User: The target is the molybdopterin synthase sulfur carrier subunit from Pseudomonadota.

Target sequence: MTSKVKILYFASLREAVGCAGEELDLPAGVGTVGALRSHLAARGEGWQALAAGRNVRAALNQKMAGADASLDAGDEVAFFPPVTGG

Starting nanobody, numbered sequentially: QLQLVESGGGLVQAGGSMRLSCAASGSITYANMGWHRQAPGKQRELVAAIFLGETTYDDSVKGRFTISRDNTKNTVYLQMNSLKVEDTAVYYCARRDIDDYDYLYWGQGTQVTVSS

Modelled complex:
């Protein structure tokens, strides 16, 4: 019945939040990547690394995703700082 | 530890096509994967990169080369079409992990020779 997502944190974001990832039952009204990011940032402390205006990139189901990307149960969301060139 | 093994290089005539493969010893899902090349007497240069479905290309190869990946096989590919003599180089697979972005992993390279 709950819409559960898997969240991964990389690099400086992982260090700030203190874990590599979590599973989260999505609260009501948290239906996009951007809404999820805001929800997590509202926890305060280390999660403020996700706050609006911080340089954070996201992936949804292993593809780069913008804030408007819709979330479904079973989705995987990753947050990470910008990376360049391979 | 981490290994990148390139294959698919060889001799091809100008105008021809060739596909390079790079097999990684571990997951590439959250890695920035790329192809670089080094022609004789020149510095190694980035050719193409792919990260989470986003691709970048050097201007000299746009429209001719396509980078792609298969996360289930931990393999990245470079499809090279409309090859030119100036594409002759050793092609290297490169990897950067998000969590260790200061370190760039290299394969051993595969020679591509384009004859006129």
């Amino acid at each position: 019945m709950t819409s559960k997502v898997k969240i991964l944190y990389f690099a400086s974001l992982r260090e700030a939040v203190g874990c590599a990832g979590e599973e989260l039952d999505l609260p009501a009204g948290v239906g996009t990547v951007g809404a999820l990011r805001s929800h997590l940032a509202a926890r305060g402390e280390g999660w403020q690394a996700l706050a609006a205006g911080r340089n954070v990139r996201a992936a949804l189901n292993q593809k780069m995703a913008g804030a408007d990307a819709s979330l479904d149960a079973g989705d995987e969301v990753a947050f990470f700082p910008p990376v360049t060139g391979g | 530890q981490l290994q990148l093994v390139e294959s698919g290089g060889g001799l091809v005539q100008a105008g021809g096509s060739m596909r390079l493969s790079c097999a990684a010893s571990g997951s590439i899902t959250y890695a920035n994967m790329g192809w670089h090349r080094q022609a004789p007497g020149k510095q190694r240069e980035l050719v193409a990169a792919i990260f989470l479905g986003e691709t970048t290309y050097d201007d000299s190869v746009k429209g001719r080369f396509t980078i792609s990946r298969d996360n289930t096989k931990n393999t990245v590919y470079l499809q090279m079409n409309s090859l030119k003599v100036e594409d002759t180089a050793v092609y290297y697979c490169a990897r950067r992990d998000i969590d260790d972005y200061d370190y760039l992993y290299w394969g051993q390279g595969t020679q591509v020779t384009v004859s006129s």

Reply: Every structure and outcome here is a model's prediction, with nothing measured.

User: Will Thr29Ser/Asp99Ser let the nanobody engage the target more strongly?

Reply: No, about as strongly, by prediction. In CDR1, Ser29 keeps threonine's contact with target Gln62 and adds a hydrogen bond. In CDR3, Ser99 gives up a salt bridge to target Arg14 and a hydrogen bond to the target's Ala11 backbone. These changes may cancel out. The starting design remains the parent.

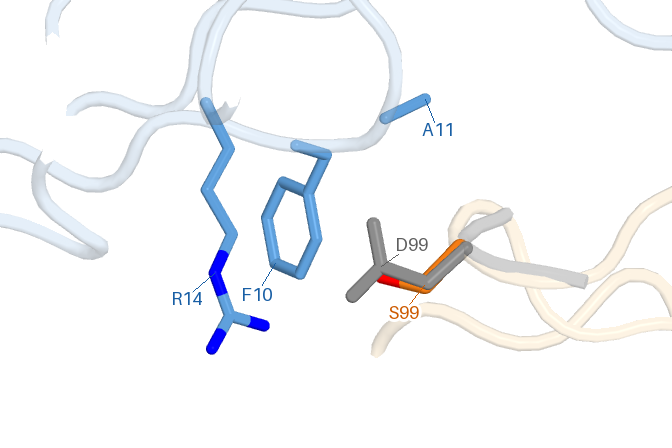
Asp99Ser is shown with the old side chain gray, the new one orange, and target Phe10, Ala11 and Arg14 blue. These views use one predicted model apiece and draw its polar contacts as dashes; the text goes by what most predictions agree on, which may be fewer bonds.

User: Would ordering Tyr30Phe/Asn32Tyr give me a better binder?

Reply: No, a worse one is predicted. Phe30 still rests on target Leu8, Phe10 and Ala78, but lacks the hydroxyl that bonds to target Glu76. Tyr32, also in CDR1, loses asparagine's hydrogen bond to the target's Gly86 backbone. Either loss could matter.

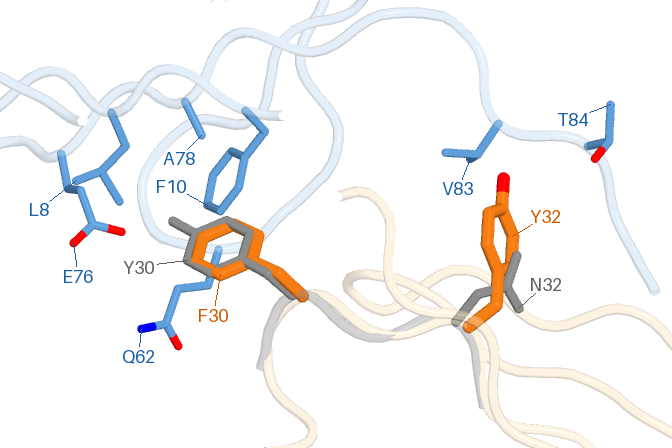
Tyr30Phe/Asn32Tyr is shown with target Leu8, Phe10, Glu76 and Thr84.

User: Is Gly34Ala/Arg96Lys a gain, a loss or neutral for binding?

Reply: A predicted loss. Position 34 makes no stable contact either way, and Lys96, like arginine, only grazes the target's tail. Over in CDR2, Leu52 loses contact with target Ala59 and Lys63 and its backbone bond to target Met64, suggesting an indirect effect.

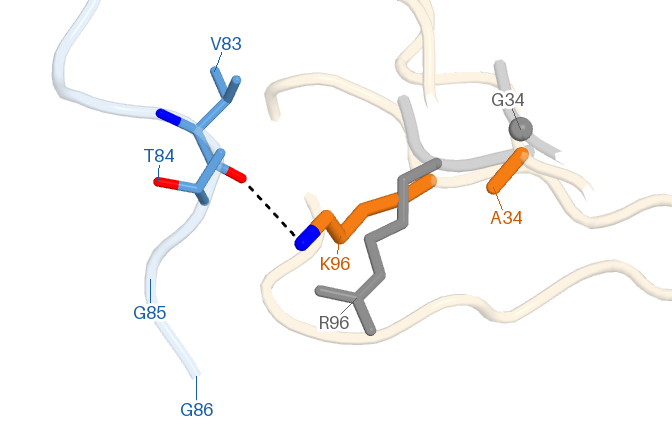
Gly34Ala/Arg96Lys appears beside the target's tail, Val83 to Gly86.

User: Rate Tyr30Ala/Leu52Val as positive, negative or null for affinity.

Reply: Strongly negative, the model predicts. In the parent, Tyr30 covers target Leu8, Phe10 and Ala78, while Leu52 nestles among target Ala59, Gln62, Lys63, Met64 and Phe80. Shrinking both plausibly removes much hydrophobic packing, but the mutant cannot be placed reliably on the target.

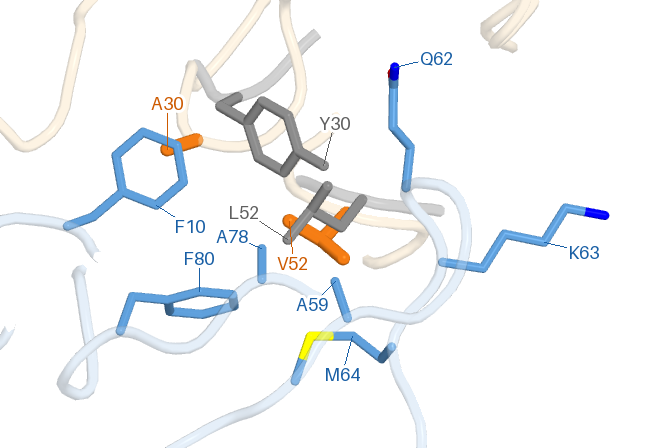
Tyr30Ala/Leu52Val is shown with target Phe10, Met64, Ala78 and Phe80.

User: Does Asn32Tyr/Glu54Arg outperform the parent at binding?

Reply: No, they are expected to perform alike. Tyr32 drops the bond to target Gly86, while Arg54 in CDR2 leans on target Met64 as glutamate does. Tolerance of Tyr32 here hints that Tyr30Phe caused the earlier loss, though Arg54 could be compensating.

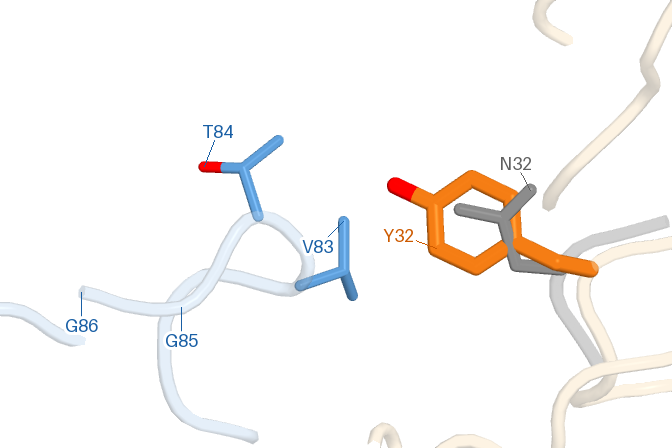
Asn32Tyr appears beside target Val83 to Gly86.

User: Will Leu52Glu/Ala94Gln make the nanobody engage more strongly?

Reply: No, far less strongly in the model. No dependable binding arrangement emerges. Glutamate would put a charge where Leu52 meets the nonpolar target residues Ala59, Met64 and Phe80, which is probably costly. Ala94 in CDR3 only brushes target Gly86, but enlarging it may also hurt.

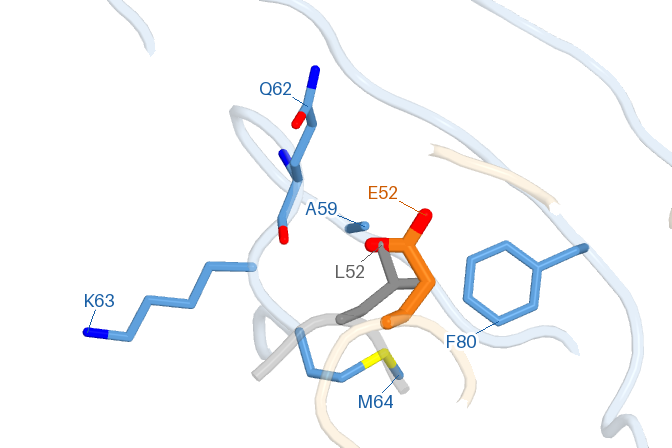
Leu52Glu is shown with target Ala59, Met64 and Phe80.

User: Would Thr29Ile/Ile98Leu be a better binder to order?

Reply: Yes, it is predicted to be better, and it becomes the parent. Ile29 touches target Gln62 as threonine does. Leu98 in CDR3 keeps target Phe10 and Phe80 and also reaches Val83. Leucine's branching may suit this hydrophobic patch, though neither swap is tested alone.

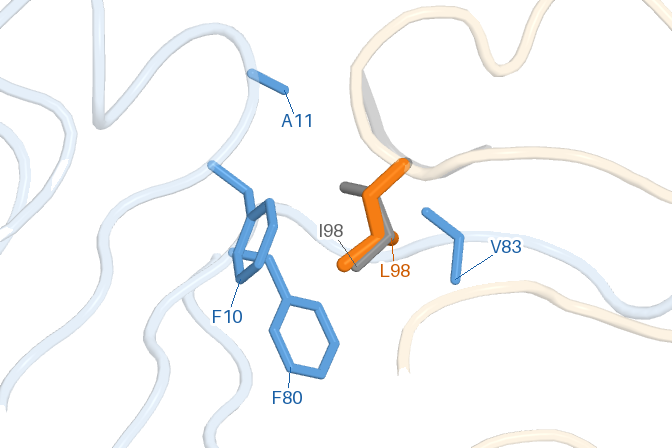
Ile98Leu is shown with target Phe10, Phe80 and Val83.

User: Label Phe51Leu/Tyr101Ile as gain, loss or neutral.

Reply: A computed gain, making this the new parent. Leu51 in CDR2 trades target Phe80 and Val83 for Met64. Ile101 in CDR3 keeps target Val83 and adds Ala11, but gives up tyrosine's hydrogen bond to the Thr84 backbone. Binder Arg96 now bonds there instead, perhaps because the smaller side chain leaves room.

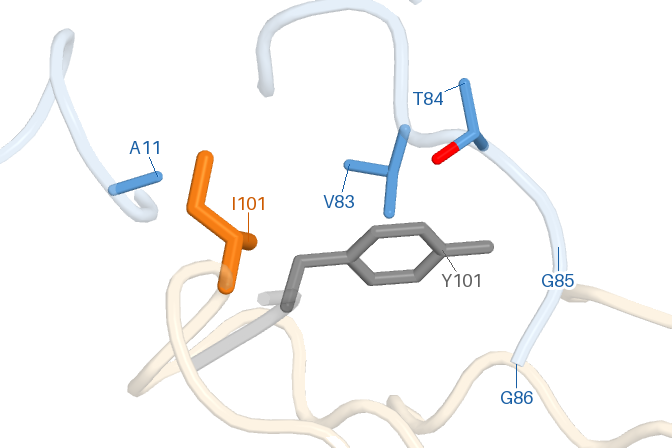
Tyr101Ile is shown with target Ala11, Val83 and Thr84.

User: How does Tyr30Met/Asn32Lys rate for affinity?

Reply: Negative, most likely, going by the prediction. Met30 retains only target Phe10, losing Leu8, Ala78 and the Glu76 bond. Lys32 bonds to the target backbone at Val83 and Gly85 instead of Thr84 and Gly86. Those new tail contacts apparently cannot make up for the missing tyrosine.

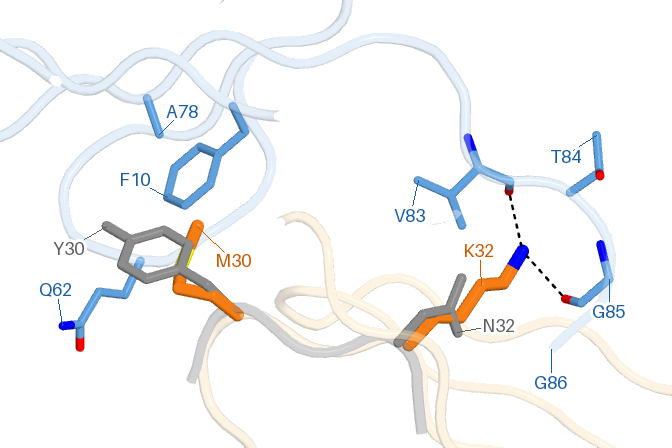
Tyr30Met/Asn32Lys is shown with target Phe10, Ala78, Val83 and Gly85.

User: Does Ile101Pro/Leu104Ile outperform the parent?

Reply: No, their modelled binding is alike, so the parent stays. Pro101 keeps target Ala11 but releases Val83, and Ile104 loses leucine's contact with target Gly86. New contacts elsewhere, including a bond from binder Asp99 to the target's Ala11 backbone, may offset this.

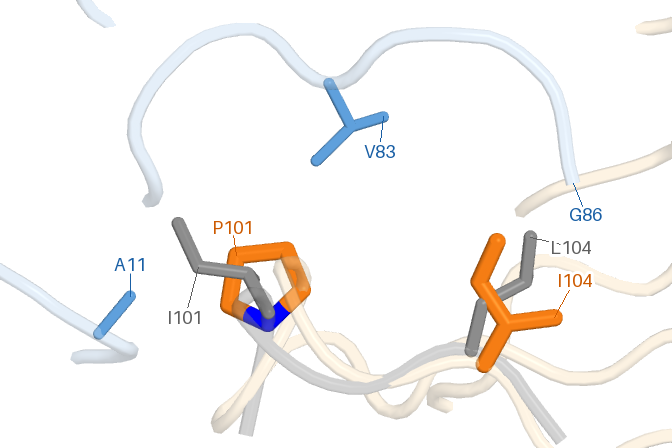
Ile101Pro/Leu104Ile appears with target Ala11, Val83 and Gly86.

User: Will Tyr30Ala/Glu54Asp strengthen engagement?

Reply: No, predicted binding is far weaker, with no trustworthy placement. Alanine removes the ring that lies across the target's strands. The parent's Glu54 now forms a salt bridge with target Arg57, which the shorter aspartate might struggle to reach.

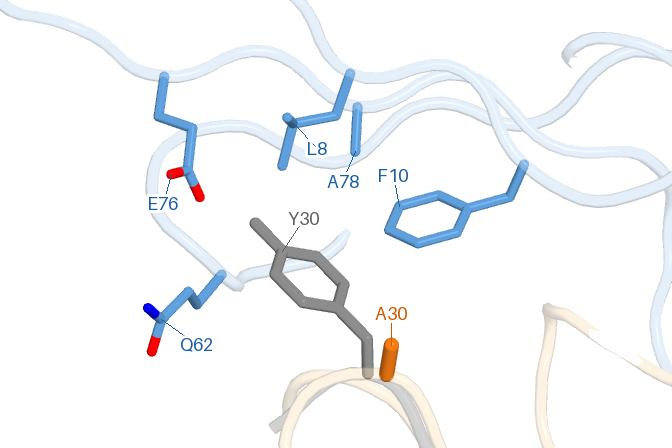
Tyr30Ala is shown with target Leu8, Phe10, Glu76 and Ala78.

User: Would ordering Met33Ser/Ala94Glu get me a better binder?

Reply: No, a worse one is expected. Ser33 in CDR1 loses only a faint contact, while Glu94 loses alanine's packing against target Gly86. Binder Asn32 and Arg96 also lose hydrogen bonds to the tail. Position 94 may have little room for a larger side chain.

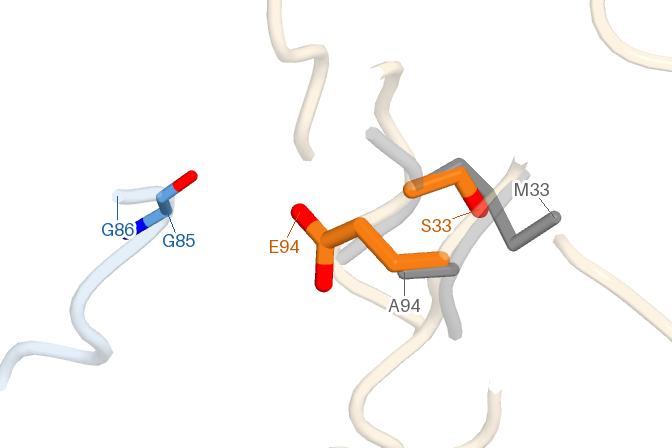
Met33Ser/Ala94Glu appears beside target Gly85 and Gly86.

User: Is Tyr30His/Ile101Phe a gain, a loss or neutral?

Reply: A large predicted loss. His30 holds target Phe10 but not Leu8, Ala78 or Glu76. Phe101 keeps isoleucine's contacts and adds target Pro81, so suspicion falls on position 30, where a smaller, more polar ring seems a poor substitute.

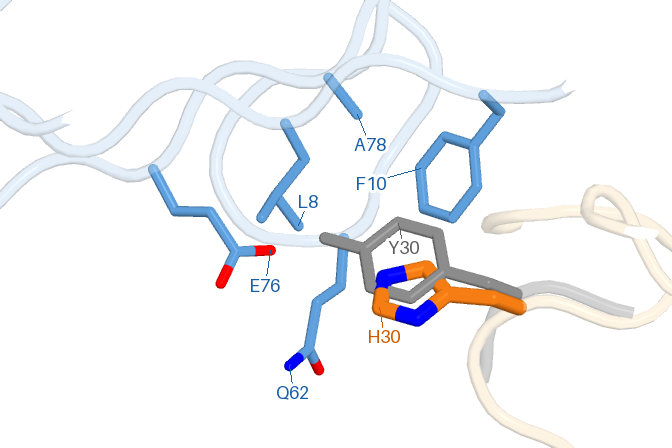
Tyr30His is shown with target Leu8, Phe10, Glu76 and Ala78.

User: Rate Asn32Thr/Arg96His for affinity.

Reply: Most likely negative, as modelled. Thr32 loses asparagine's bonds to the target backbone at Thr84 and Gly86. His96 only skims target Gly86, whereas arginine touches Val83 and bonds to Thr84. Both swaps appear to loosen the hold on the tail.

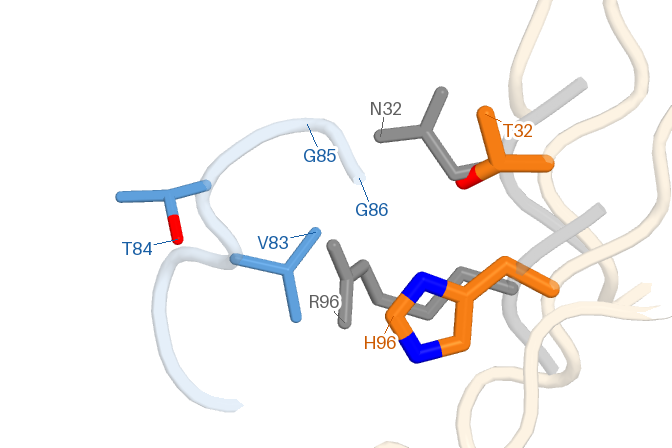
Asn32Thr/Arg96His appears beside target Val83 to Gly86.

User: Does Tyr30Val/Glu54Asp outperform the parent?

Reply: No, it is predicted to underperform badly, and its position on the target is uncertain. Valine probably cannot span target Leu8, Phe10 and Ala78, and it has no hydroxyl for Glu76. Asp54 may again compromise the bridge to target Arg57.

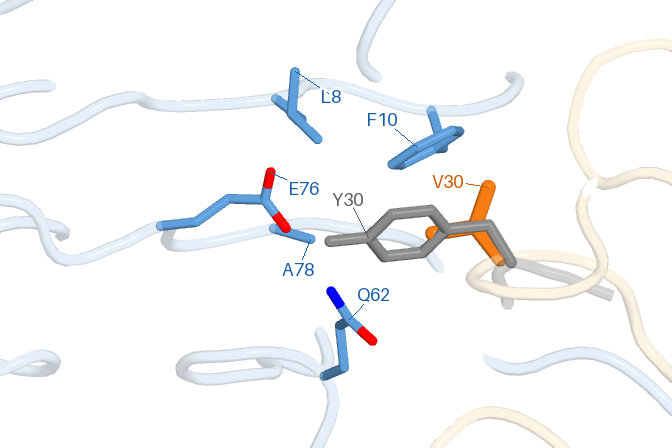
Tyr30Val is shown with target Leu8, Phe10, Glu76 and Ala78.

User: Will the Glu54Val/Leu104Asn mutant engage more strongly?

Reply: No, much less strongly, by prediction. Val54 still meets target Met64 but cannot pair with Arg57, and Asn104 lets go of target Gly86. The nanobody shifts, and its Asn32 loses its tail bonds. Since an earlier mutant tolerates Arg54, the lost salt bridge may not be the whole explanation.

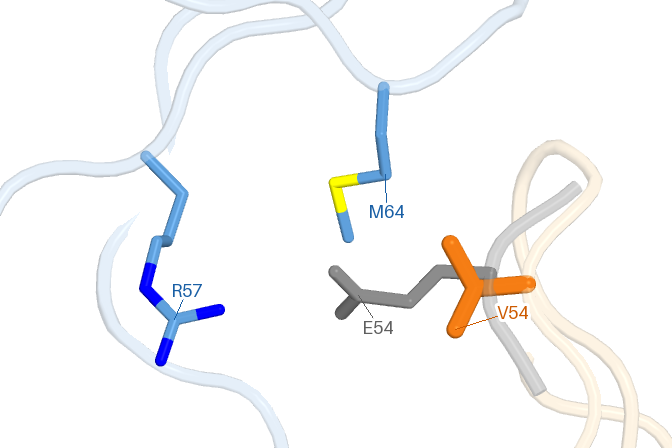
Glu54Val is shown with target Arg57 and Met64.

User: Would ordering Ile29Thr/Leu52Glu improve on my current binder?

Reply: No, the model expects a far worse binder and finds no convincing complex. Thr29 merely restores the starting residue beside target Gln62. The likelier cause is Glu52, again bringing charge to leucine's site against target Ala59, Met64 and Phe80.

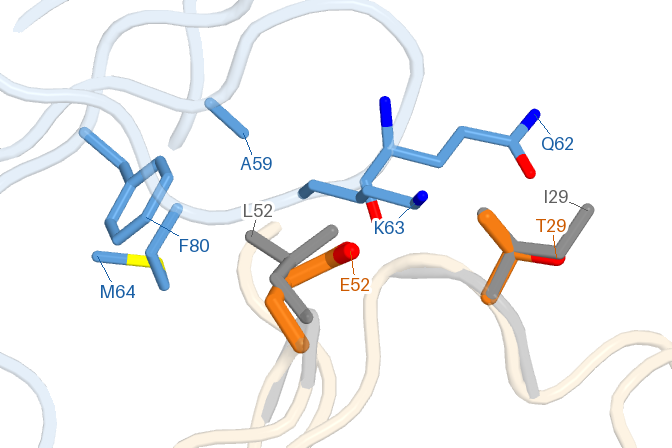
Ile29Thr/Leu52Glu is shown with target Ala59, Gln62, Met64 and Phe80.

User: Label Asn32Ser/Asp99Thr as gain, loss or neutral.

Reply: A predicted gain, and this mutant becomes the parent. Ser32 bonds to the target backbone at Gly85 instead of Thr84 and Gly86, while binder Gly34 gains a backbone bond with target Gly86. Thr99 keeps target Phe10 but drops the Arg14 salt bridge, which therefore looks dispensable. Serine may let the tail settle closer, though either swap could be responsible.

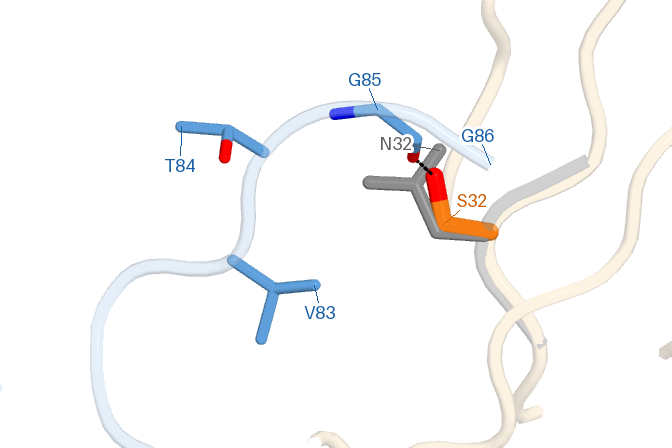
Asn32Ser appears beside target Val83 to Gly86.

User: Does Leu52Phe/Asp102Pro outperform that parent?

Reply: No, it underperforms in the prediction. Phe52 keeps all of leucine's partners, and position 102 in CDR3 has no lasting contact either way. Binder Tyr30 loses target Ala78, and binder Ser32 loses its bond to target Gly85. Extra bulk or a stiffer loop could be the cause, but the contacts don't settle it.

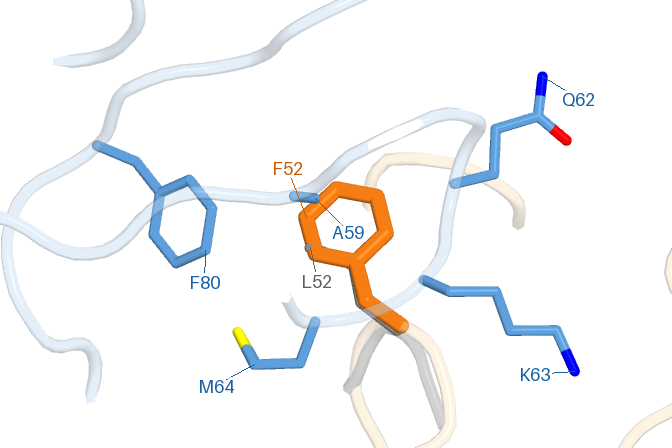
Leu52Phe is shown with target Ala59, Met64 and Phe80.

User: Which design is best overall?

Reply: The one carrying Thr29Ile/Asn32Ser/Phe51Leu/Ile98Leu/Asp99Thr/Tyr101Ile. It is predicted to bind far better than the start, with a confidently modelled interface.

Final sequence: QLQLVESGGGLVQAGGSMRLSCAASGSIIYASMGWHRQAPGKQRELVAAILLGETTYDDSVKGRFTISRDNTKNTVYLQMNSLKVEDTAVYYCARRDLTDIDYLYWGQGTQVTVSS

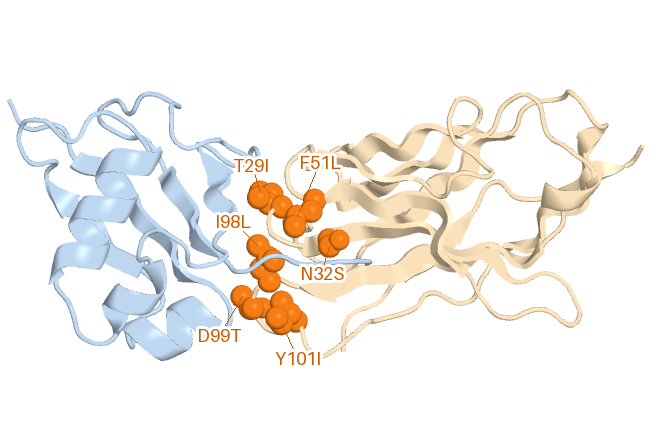
The final complex shows the target in pale blue and the binder in pale orange, with side chains changed from the start as orange spheres.

User: What does this target want from a binder?

Reply: The predictions favor two anchors. Binder Tyr30 lays its ring over target Leu8, Phe10 and Ala78 and bonds to Glu76. Binder Leu52 fits against target Ala59, Met64 and Phe80 and pairs with the Met64 backbone. Every mutant altering either anchor fares worse, although each carries a second swap.

Around them, the model prefers aliphatic side chains at binder positions 29, 51, 98 and 101, and accepts uncharged threonine at 99. The target's tail offers mostly backbone, met by hydrogen bonds from binder Ser32, Gly34, Arg96 and framework His36, with Leu104 alongside. Binder Glu54 pairs with target Arg57.

The predictions argue against replacing the binder's Tyr30, making position 52 charged, smaller or bulkier, enlarging Gly34 or Ala94, or giving up tail hydrogen bonds without replacing them.